The target is (R)-2-hydroxyglutarate dehydrogenase (hgdH) from Acidaminococcus fermentans: MKVLCYGVRDVELPIFEACNKEFGYDIKCVPDYLNTKETAEMAAGFDAVILRGNCFANKQNLDIYKKLGVKYILTRTAGTDHIDKEYAKELGFPMAFVPRYSPNAIAELAVTQAMMLLRHTAYTTSRTAKKNFKVDAFMFSKEVRNCTVGVVGLGRIGRVAAQIFHGMGATVIGEDVFEIKGIEDYCTQVSLDEVLEKSDIITIHAPYIKENGAVVTRDFLKKMKDGAILVNCARGQLVDTEAVIEAVESGKLGGYGCDVLDGEASVFGKDLEGQKLENPLFEKLVDLYPRVLITPHLGSYTDEAVKNMVEVSYQNLKDLAETGDCPNKIK

The starting binder is a nanobody (VHH) of 121 residues: DVQLVESGGGLVQPGGSLRLSCAASGFDFSSYAVGWFRQAPGKEREFIGTISYSGTRTWYAVSEKGRFTISRDNSKNTLYLQMNSLRPEDTAVYYCARIIRTPEGYTYDYWGQGTLVTVSS

Co-folded model of the target and the binder:
Amino acid sequence: MKVLCYGVRDVELPIFEACNKEFGYDIKCVPDYLNTKETAEMAAGFDAVILRGNCFANKQNLDIYKKLGVKYILTRTAGTDHIDKEYAKELGFPMAFVPRYSPNAIAELAVTQAMMLLRHTAYTTSRTAKKNFKVDAFMFSKEVRNCTVGVVGLGRIGRVAAQIFHGMGATVIGEDVFEIKGIEDYCTQVSLDEVLEKSDIITIHAPYIKENGAVVTRDFLKKMKDGAILVNCARGQLVDTEAVIEAVESGKLGGYGCDVLDGEASVFGKDLEGQKLENPLFEKLVDLYPRVLITPHLGSYTDEAVKNMVEVSYQNLKDLAETGDCPNKIK
Amino acid sequence: DVQLVESGGGLVQPGGSLRLSCAASGFDFSSYAVGWFRQAPGKEREFIGTISYSGTRTWYAVSEKGRFTISRDNSKNTLYLQMNSLRPEDTAVYYCARIIRTPEGYTYDYWGQGTLVTVSS
């Protein structure tokens, strides 16, 4: 089985090789994304491809894959919108994805951003990096054990975030559109209004549903406690970016942390040092550092998450090749 | 066996009101978000709105905001749609649907058979 893996970074190569010991595929890893006719033609002589979210399995590229004799389309992502699923099914491609790979990786990043904002570590360390060791009033902090932490979205990731904050001694409350059973030891499930009213820290772990729109609106922010911290490591579309900027500027939010932005493709993955950003809202967010912390979609960029993405992709391919089906088949 | 059974449809004059019900069985209704959809003849199924498990959060399609109200009574395992100021354009088969969590977000895994609403001048 010859497998072409797109969008592989140098630090990931050892993981791809180590995971393959159990499977024995003939793998080729390339840094390129599937985004042009030329990169689609790289699959000549390959039986399967493993895609990333910046790969475009559109009609043109799917036609090329069909002509080349590519048999299986795998993606090491939870999202599948980069694949024209309807056309791929019409052409007869079996497809599979990675529905989950490390809830801990994303939850940990959210907790990290929240704690950096609570304890002012970005502000403080940026000053000590310039040899300024003076202590000022902005560095004074509330201990997390004296905070109420609100978790919006109590799926796999939100529950891990709730467990971590509980282990740190915080009072943890959470909200979800479903009743979540079995969380009583570490989280009290409450209404959204109660999360907004009581929380010193709010972390967002809800999925984005287009019909439901953003969760973090001007009304949401108005109902939050003055000076509270907000973190979004889920989806950029969950947050009204302009509203958050206004809330930080006015002091309604004491801090904002995010790993995602609505429209992030215009900036994430690029070196734009010294340049004015095209999106003026992103320019304002960057200017609000250290009250605003931005990481560039790093939630799944961990040893365990990459290992799981690759192992599940290899297993999906094995299952599809041996039986014609797999638990993670894209329908 | 999950079942969703819509009722309360019928013929109504423009400007009138109608209340639809959706009776749920075969699952723990009070733990699930649920929603309403409609499908006019020759058109695609159209989202109306969603309500959370407790009924404390609701979402509505922009075109329907202000005229329609979604509610639930968990003690009766019943979802409701109150429709006011009805127009001929509201003529459709109305469906309730159960929402489930998926790795990608949410989806609708069970649908009722539908109830026909006709708004005729």
């Amino acid at each position: 089985m010859k497998v072409l893996c797109y969008g592989v970074r140098d630090v990931e190569l050892p993981i791809f090789e180590a995971c393959n010991k159990e499977f024995g595929y003939d793998i080729k890893c390339v840094p390129d994304y599937l985004n042009t006719k030329e990169t689609a033609e790289m699959a000549a002589g390959f039986d399967a491809v493993i895609l990333r979210g910046n790969c475009f399995a559109n009609k043109q590229n799917l036609d090329i894959y069909k002509k080349l004799g590519v048999k299986y389309i795998l993606t090491r992502t939870a999202g599948t919108d980069h694949i024209d699923k309807e056309y791929a099914k019409e052409l007869g491609f079996p497809m599979a994805f990675v529905p989950r790979y490390s809830p801990n990786a994303i939850a940990e990043l959210a907790v990290t951003q929240a704690m950096m904002l609570l304890r002012h570590t970005a502000y403080t360390t940026s000053r000590t990096a310039k040899k300024n060791f003076k202590v000022d009033a902005f560095m004074f902090s509330k201990e997390v054990r004296n905070c109420t932490v609100g978790v919006v979205g109590l799926g796999r990731i939100g529950r891990v975030a709730a467990q971590i904050f509980h282990g740190m001694g915080a009072t943890v409350i959470g909200e979800d559109v479903f009743e979540i059973k079995g969380i009583e030891d570490y989280c009290t499930q409450v209404s959204l209004d109660e999360v907004l009213e009581k929380s010193d820290i709010i972390t967002i772990h809800a999925p984005y549903i287009k019909e439901n729109g953003a969760v973090v609106t001007r009304d949401f922010l108005k109902k939050m406690k003055d000076g509270a911290i907000l973190v979004n490591c889920a989806r950029g579309q969950l947050v009204d970016t302009e509203a958050v900027i206004e809330a930080v500027e006015s002091g309604k939010l004491g801090g904002y942390g995010c790993d995602v932005l609505d429209g992030e493709a215009s900036v994430f993955g690029k070196d734009l040092e010294g340049q004015k950003l095209e999106n003026p809202l992103f320019e304002k967010l960057v200017d609000l550092y250290p009250r605003v912390l931005i990481t560039p979609h790093l939630g799944s960029y961990t040893d365990e998450a990459v290992k799981n993405m690759v192992e599940v992709s290899y297993q999906n391919l094995k299952d599809l090749a041996e039986t014609g089906d797999c638990p993670n088949k894209i329908k | 066996d999950v079942q969703l059974v819509e009722s309360g449809g019928g013929l109504v004059q423009p400007g009138g009101s109608l209340r639809l019900s959706c009776a749920a069985s075969g699952f723990d209704f009070s733990s699930y978000a649920v929603g309403w959809f409609r499908q006019a003849p020759g058109k695609e199924r159209e989202f109306i709105g969603t309500i959370s498990y407790s009924g404390t959060r609701t979402w509505y399609a922009v075109s329907e905001k202000g005229r329609f109200t979604i509610s639930r009574d968990n003690s009766k395992n019943t979802l409701y749609l109150q429709m006011n100021s009805l127009r001929p354009e509201d003529t459709a088969v109305y469906y309730c649907a159960r929402i489930i969590r998926t790795p990608e977000g949410y989806t609708y895994d069970y649908w009722g058979q539908g109830t026909l609403v006709t708004v005729s001048s």

All structures and binding outcomes here are computed predictions, not measurements. Residues are numbered sequentially along each chain, without an antibody numbering scheme.

The site centers on a target loop in which hydrophobic Val177 and Phe178 lie between acidic Asp176 and Glu179. All three of the binder's recognition loops, CDR1, CDR2 and CDR3, gather around this hydrophobic pair. Binder Asp28, Arg57 and Arg101 form salt bridges with target Lys181, Glu175 and Asp176, respectively. Farther out, CDR3 reaches target Thr80, Phe97 and Pro99, while the binder's framework meets target Glu211. Each round mutates the working design, meaning the best sequence so far.

Round 1 changes Thr107 to Glu in CDR3, and predicted affinity stays about the same. Neither side chain holds a lasting contact with the target, so the new charge has no evident partner. Elsewhere, binder Glu104 gains packing against target Thr80, and binder Tyr53 loses its packing against target Val177. The mutation is not kept.

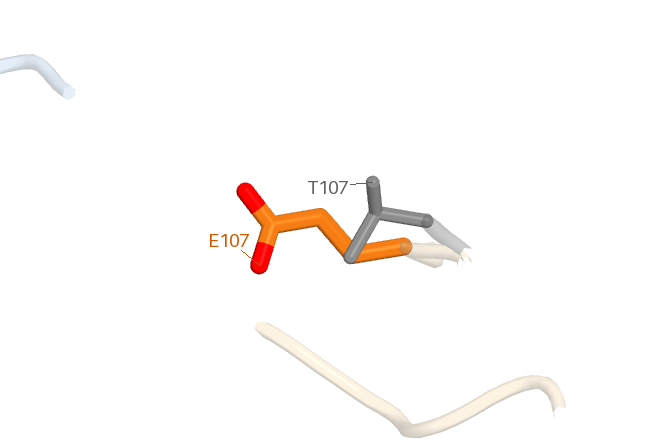
Thr107 to Glu is shown with the old side chain in gray and the new in orange; target residues, blue in close-ups, are too distant to appear here. Here and below, any dashes link polar atoms that lie close in one sampled model; the description keeps to bonds found in a majority of the models.

Round 2 mutates framework Arg45 to Leu, and the variant matches the working design in silico. The position does not engage the target with either a charged or a hydrophobic side chain, which probably explains the tolerance. Arg45 stays.

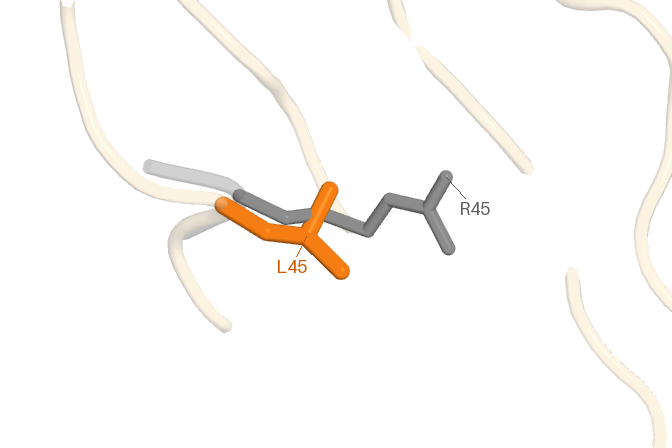
Arg45 to Leu, with no target residue near enough to draw.

Round 3 pairs Pro103 to Phe with Tyr106 to Glu, both in CDR3, and predicted affinity decreases. Phe103 keeps the proline's contact with target Pro99 and adds Phe97. However, where Tyr106 lies against target Val177, Phe178, Pro207 and Ile209, the glutamate reaches only Ile209. Binder Arg101 picks up target Pro207, but binder Ala33 loses target Val177. Replacing an aromatic ring with a charge on this hydrophobic surface is the likely cost, although neither mutation is tested alone. Both are discarded.

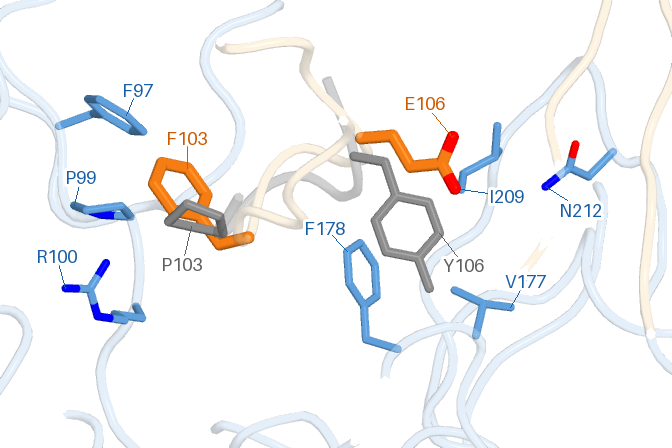
Pro103 to Phe and Tyr106 to Glu, with target residues including Phe97, Pro99, Val177, Phe178 and Ile209.

Round 4 combines Gly35 to Ala in CDR1 with Val62 to Asp and Val93 to Met in the framework, and the result outperforms the working design in silico. None of these positions has a persistent target contact before or after, so the contacts do not explain the gain, and no single mutation can take the credit. All three enter the working design.

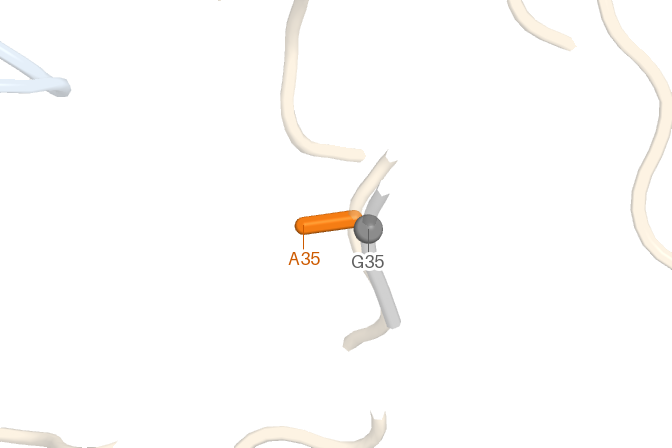
Gly35 to Ala, with no target residue in drawing range.

Round 5 changes Arg57 to Asn in CDR2 and Arg101 to Val in CDR3. Predicted affinity decreases sharply. In the working design, Arg57 bridges to target Glu175 and rests against Leu192, while Arg101 bridges to target Asp176 and rests against Phe178. Arginine suits such places because it offers a long stem for packing and a positive tip for an acid. The variant cannot be placed on the target with confidence, so its contacts are unknown. Losing both charges is a plausible cause, but their shares cannot be separated. Both arginines stay.

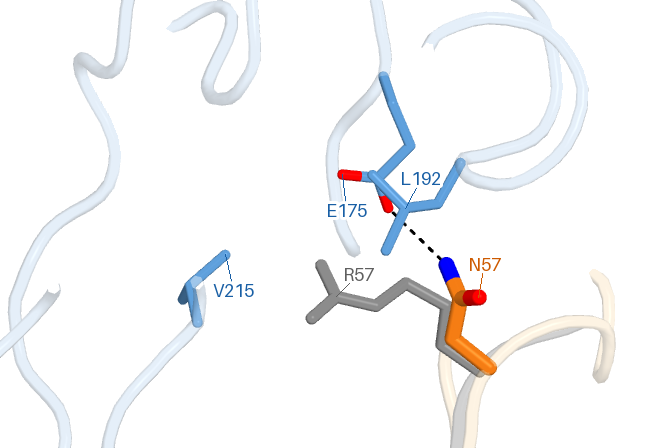
Arg57 to Asn, with target Glu175, Leu192 and Val215.

Round 6 introduces Val34 to Met in CDR1, with Arg45 to Leu and Trp111 to Lys in the framework, and predicted affinity is essentially unchanged. All three lie off the interface, yet contacts shift elsewhere. Binder Thr50 and Tyr108 gain hydrogen bonds to target Asn212 and Glu211, respectively, while binder Tyr106 loses target Val177 and Phe178. These shifts may offset one another. None of the mutations is carried forward.

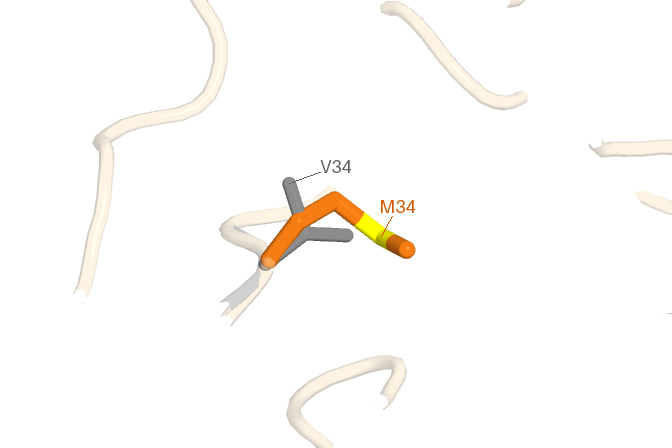
Val34 to Met, with no target residue close enough to show.

Round 7 tests Val34 to Met alone, and it performs on a par with the working design in silico. Again, neither side chain engages the target. Binder Glu104 gains packing against target Gly79, while binder Tyr53 and Arg57 lose packing against target Gln189 and Glu175. A changed set of contacts evidently need not change the outcome. Val34 remains.

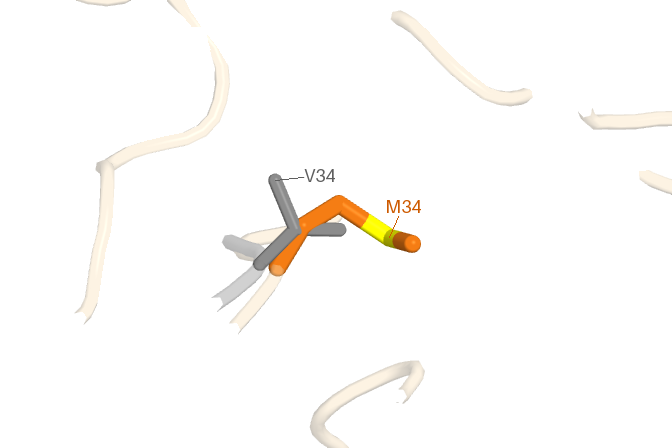
Val34 to Met, with the target too far away to be drawn.

In round 8, framework Phe47 to Tyr increases predicted affinity. Both rings lie against target Glu211. The added hydroxyl may suit this polar neighbor, but no new hydrogen bond appears, so the contacts leave the reason open. Tyr47 joins the working design.

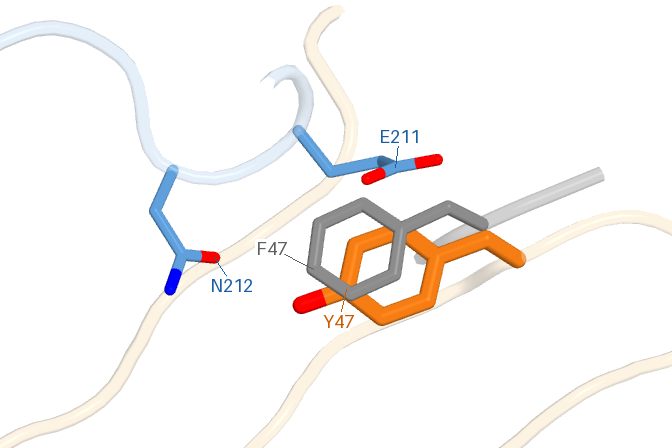
Phe47 to Tyr, beside target Glu211 and Asn212.

Round 9 brings together Val34 to Met in CDR1 and two CDR3 mutations, Ile99 to Leu and Ile100 to Val. Predicted affinity holds level. Leu99 sits against target Phe178 as the isoleucine does, and position 100 only grazes that ring with either side chain. These conservative swaps appear to preserve the hydrophobic fit without improving it, and the working design stands.

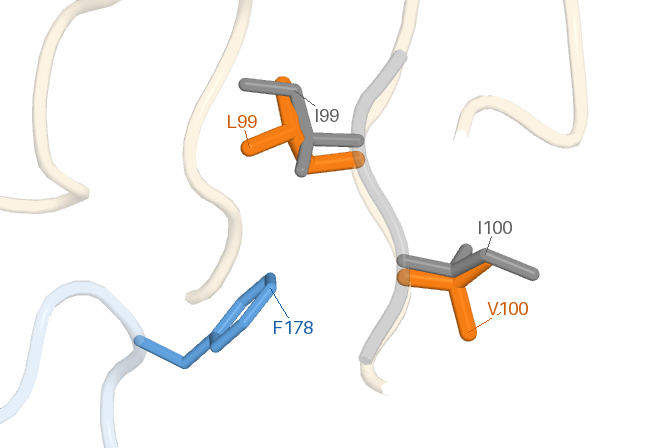
Ile99 to Leu and Ile100 to Val, with target Phe178.

Round 10 combines Ile100 to Val with the framework mutations Glu44 to Gly and Trp111 to Lys, and the variant underperforms in silico. Position 100 still only brushes target Phe178, and the other two remain off the interface. Binder Tyr108 gains a hydrogen bond and packing with target Glu211, and binder Glu104 meets target Phe97. Meanwhile, binder Ala33, Tyr53 and Arg57 lose packing against target Phe178, Gln189 and Glu175, respectively. Only Glu44 to Gly has not appeared in an earlier neutral round, but the combination could equally be responsible. All three are dropped.

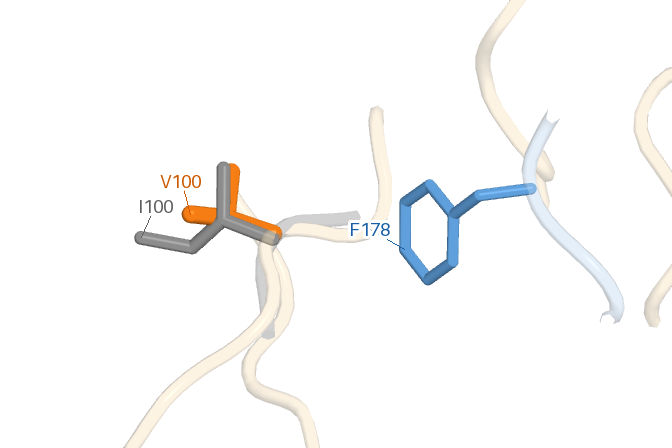
Ile100 to Val, near target Phe178.

Round 11 changes framework Pro41 to His, with no appreciable effect on predicted affinity. Neither residue makes a stable contact with the target. Binder Arg57 and Arg101 lose packing against target Glu175 and Phe178 but retain their salt bridges, which may be why little changes. Pro41 stays.

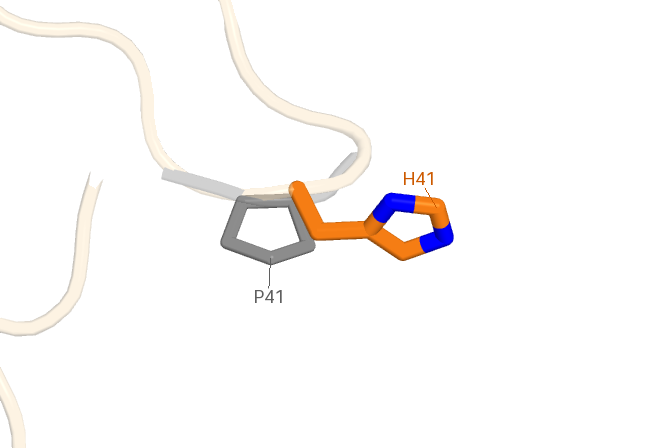
Pro41 to His, with no target residue near enough to appear.

Round 12 mutates Ser31 to His in CDR1 and Tyr53 to Trp in CDR2, and the pair underperforms by a wide margin in silico. Both positions keep their backbone hydrogen bonds, to target Glu179 and Val177, respectively. His31 adds packing against target Glu179 and Lys181 and a hydrogen bond to the lysine, while Trp53 adds hydrogen bonds to the target backbone at Asp176 and Phe178. Binder Glu104 also gains packing.

Against these gains, binder Asp28 loses its salt bridge to target Lys181, along with a presumably unfavorable approach to Glu179. The larger side chains may crowd the loop, but the contacts do not readily explain so large a drop, and neither mutation is isolated. Both are rejected.

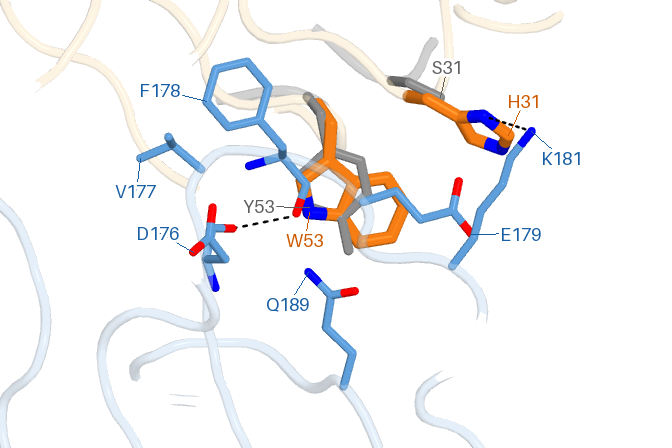
Ser31 to His and Tyr53 to Trp, with target Asp176, Val177, Phe178, Glu179, Lys181 and Gln189.

Round 13 takes framework Tyr47 to Trp, and predicted affinity increases slightly. The partner is still target Glu211. The trend from Phe through Tyr to Trp suggests that a larger aromatic side chain with a polar group fits better against this glutamate. Trp47 is carried forward.

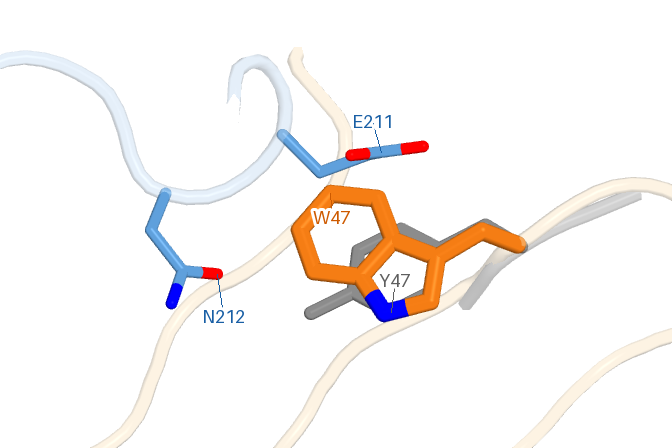
Tyr47 to Trp, beside target Glu211 and Asn212.

Round 14 changes Trp59 to Tyr in CDR2, and predicted affinity decreases steeply. Tryptophan spans target Val177 and Asn212, whereas tyrosine reaches only Asn212. Binder Arg101 also loses its contact with target Gly155. The smaller ring seems unable to cover both parts of the site, so Trp59 stays.

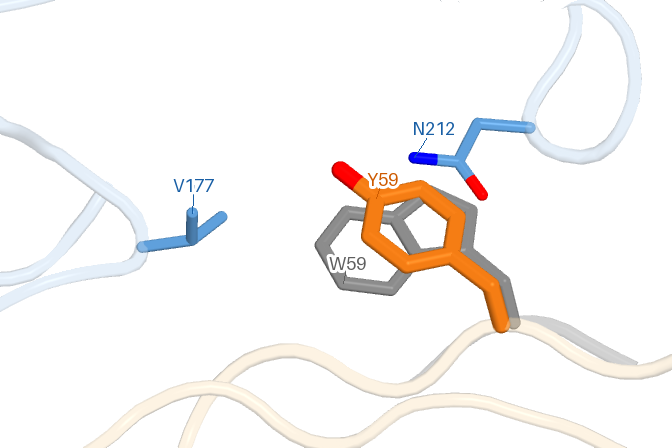
Trp59 to Tyr, with target Val177 and Asn212.

The best design overall comes from round 13 and carries Gly35 to Ala, Phe47 to Trp, Val62 to Asp and Val93 to Met. It far outperforms the starting nanobody in silico, and its interface is predicted with confidence.

Its sequence is: DVQLVESGGGLVQPGGSLRLSCAASGFDFSSYAVAWFRQAPGKEREWIGTISYSGTRTWYADSEKGRFTISRDNSKNTLYLQMNSLRPEDTAMYYCARIIRTPEGYTYDYWGQGTLVTVSS

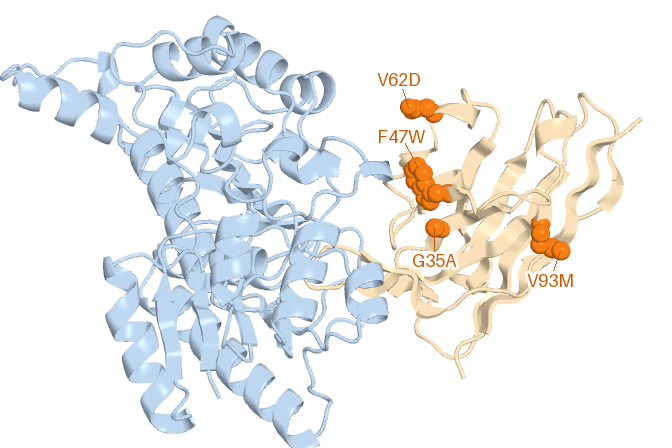
The whole final complex, with the target in pale blue, the binder in pale orange and the side chains that differ from the start as orange spheres.

Against this target, the predictions favor a binder that encloses target Val177 and Phe178 with aromatic and aliphatic side chains: Tyr32, Ala33, Tyr53, Trp59, Tyr106 and either Ile or Leu at 99. They favor keeping binder Arg57 and Arg101 opposite target Glu175 and Asp176, and binder Asp28 within reach of target Lys181. At binder position 47, facing target Glu211, they prefer Tyr to Phe and Trp slightly more. Binder Ala35, Asp62 and Met93 are favored as a set, for reasons the contacts do not reveal.

The predictions argue against shrinking binder Trp59 to Tyr, removing both arginines, enlarging positions 31 and 53 together, or pairing an acid at 106 with Phe at 103. They also disfavor combining Gly44, Val100 and Lys111. Extra contacts alone are a poor guide here, since the predicted gains all come from mutations that leave the residues gripping the central loop in place.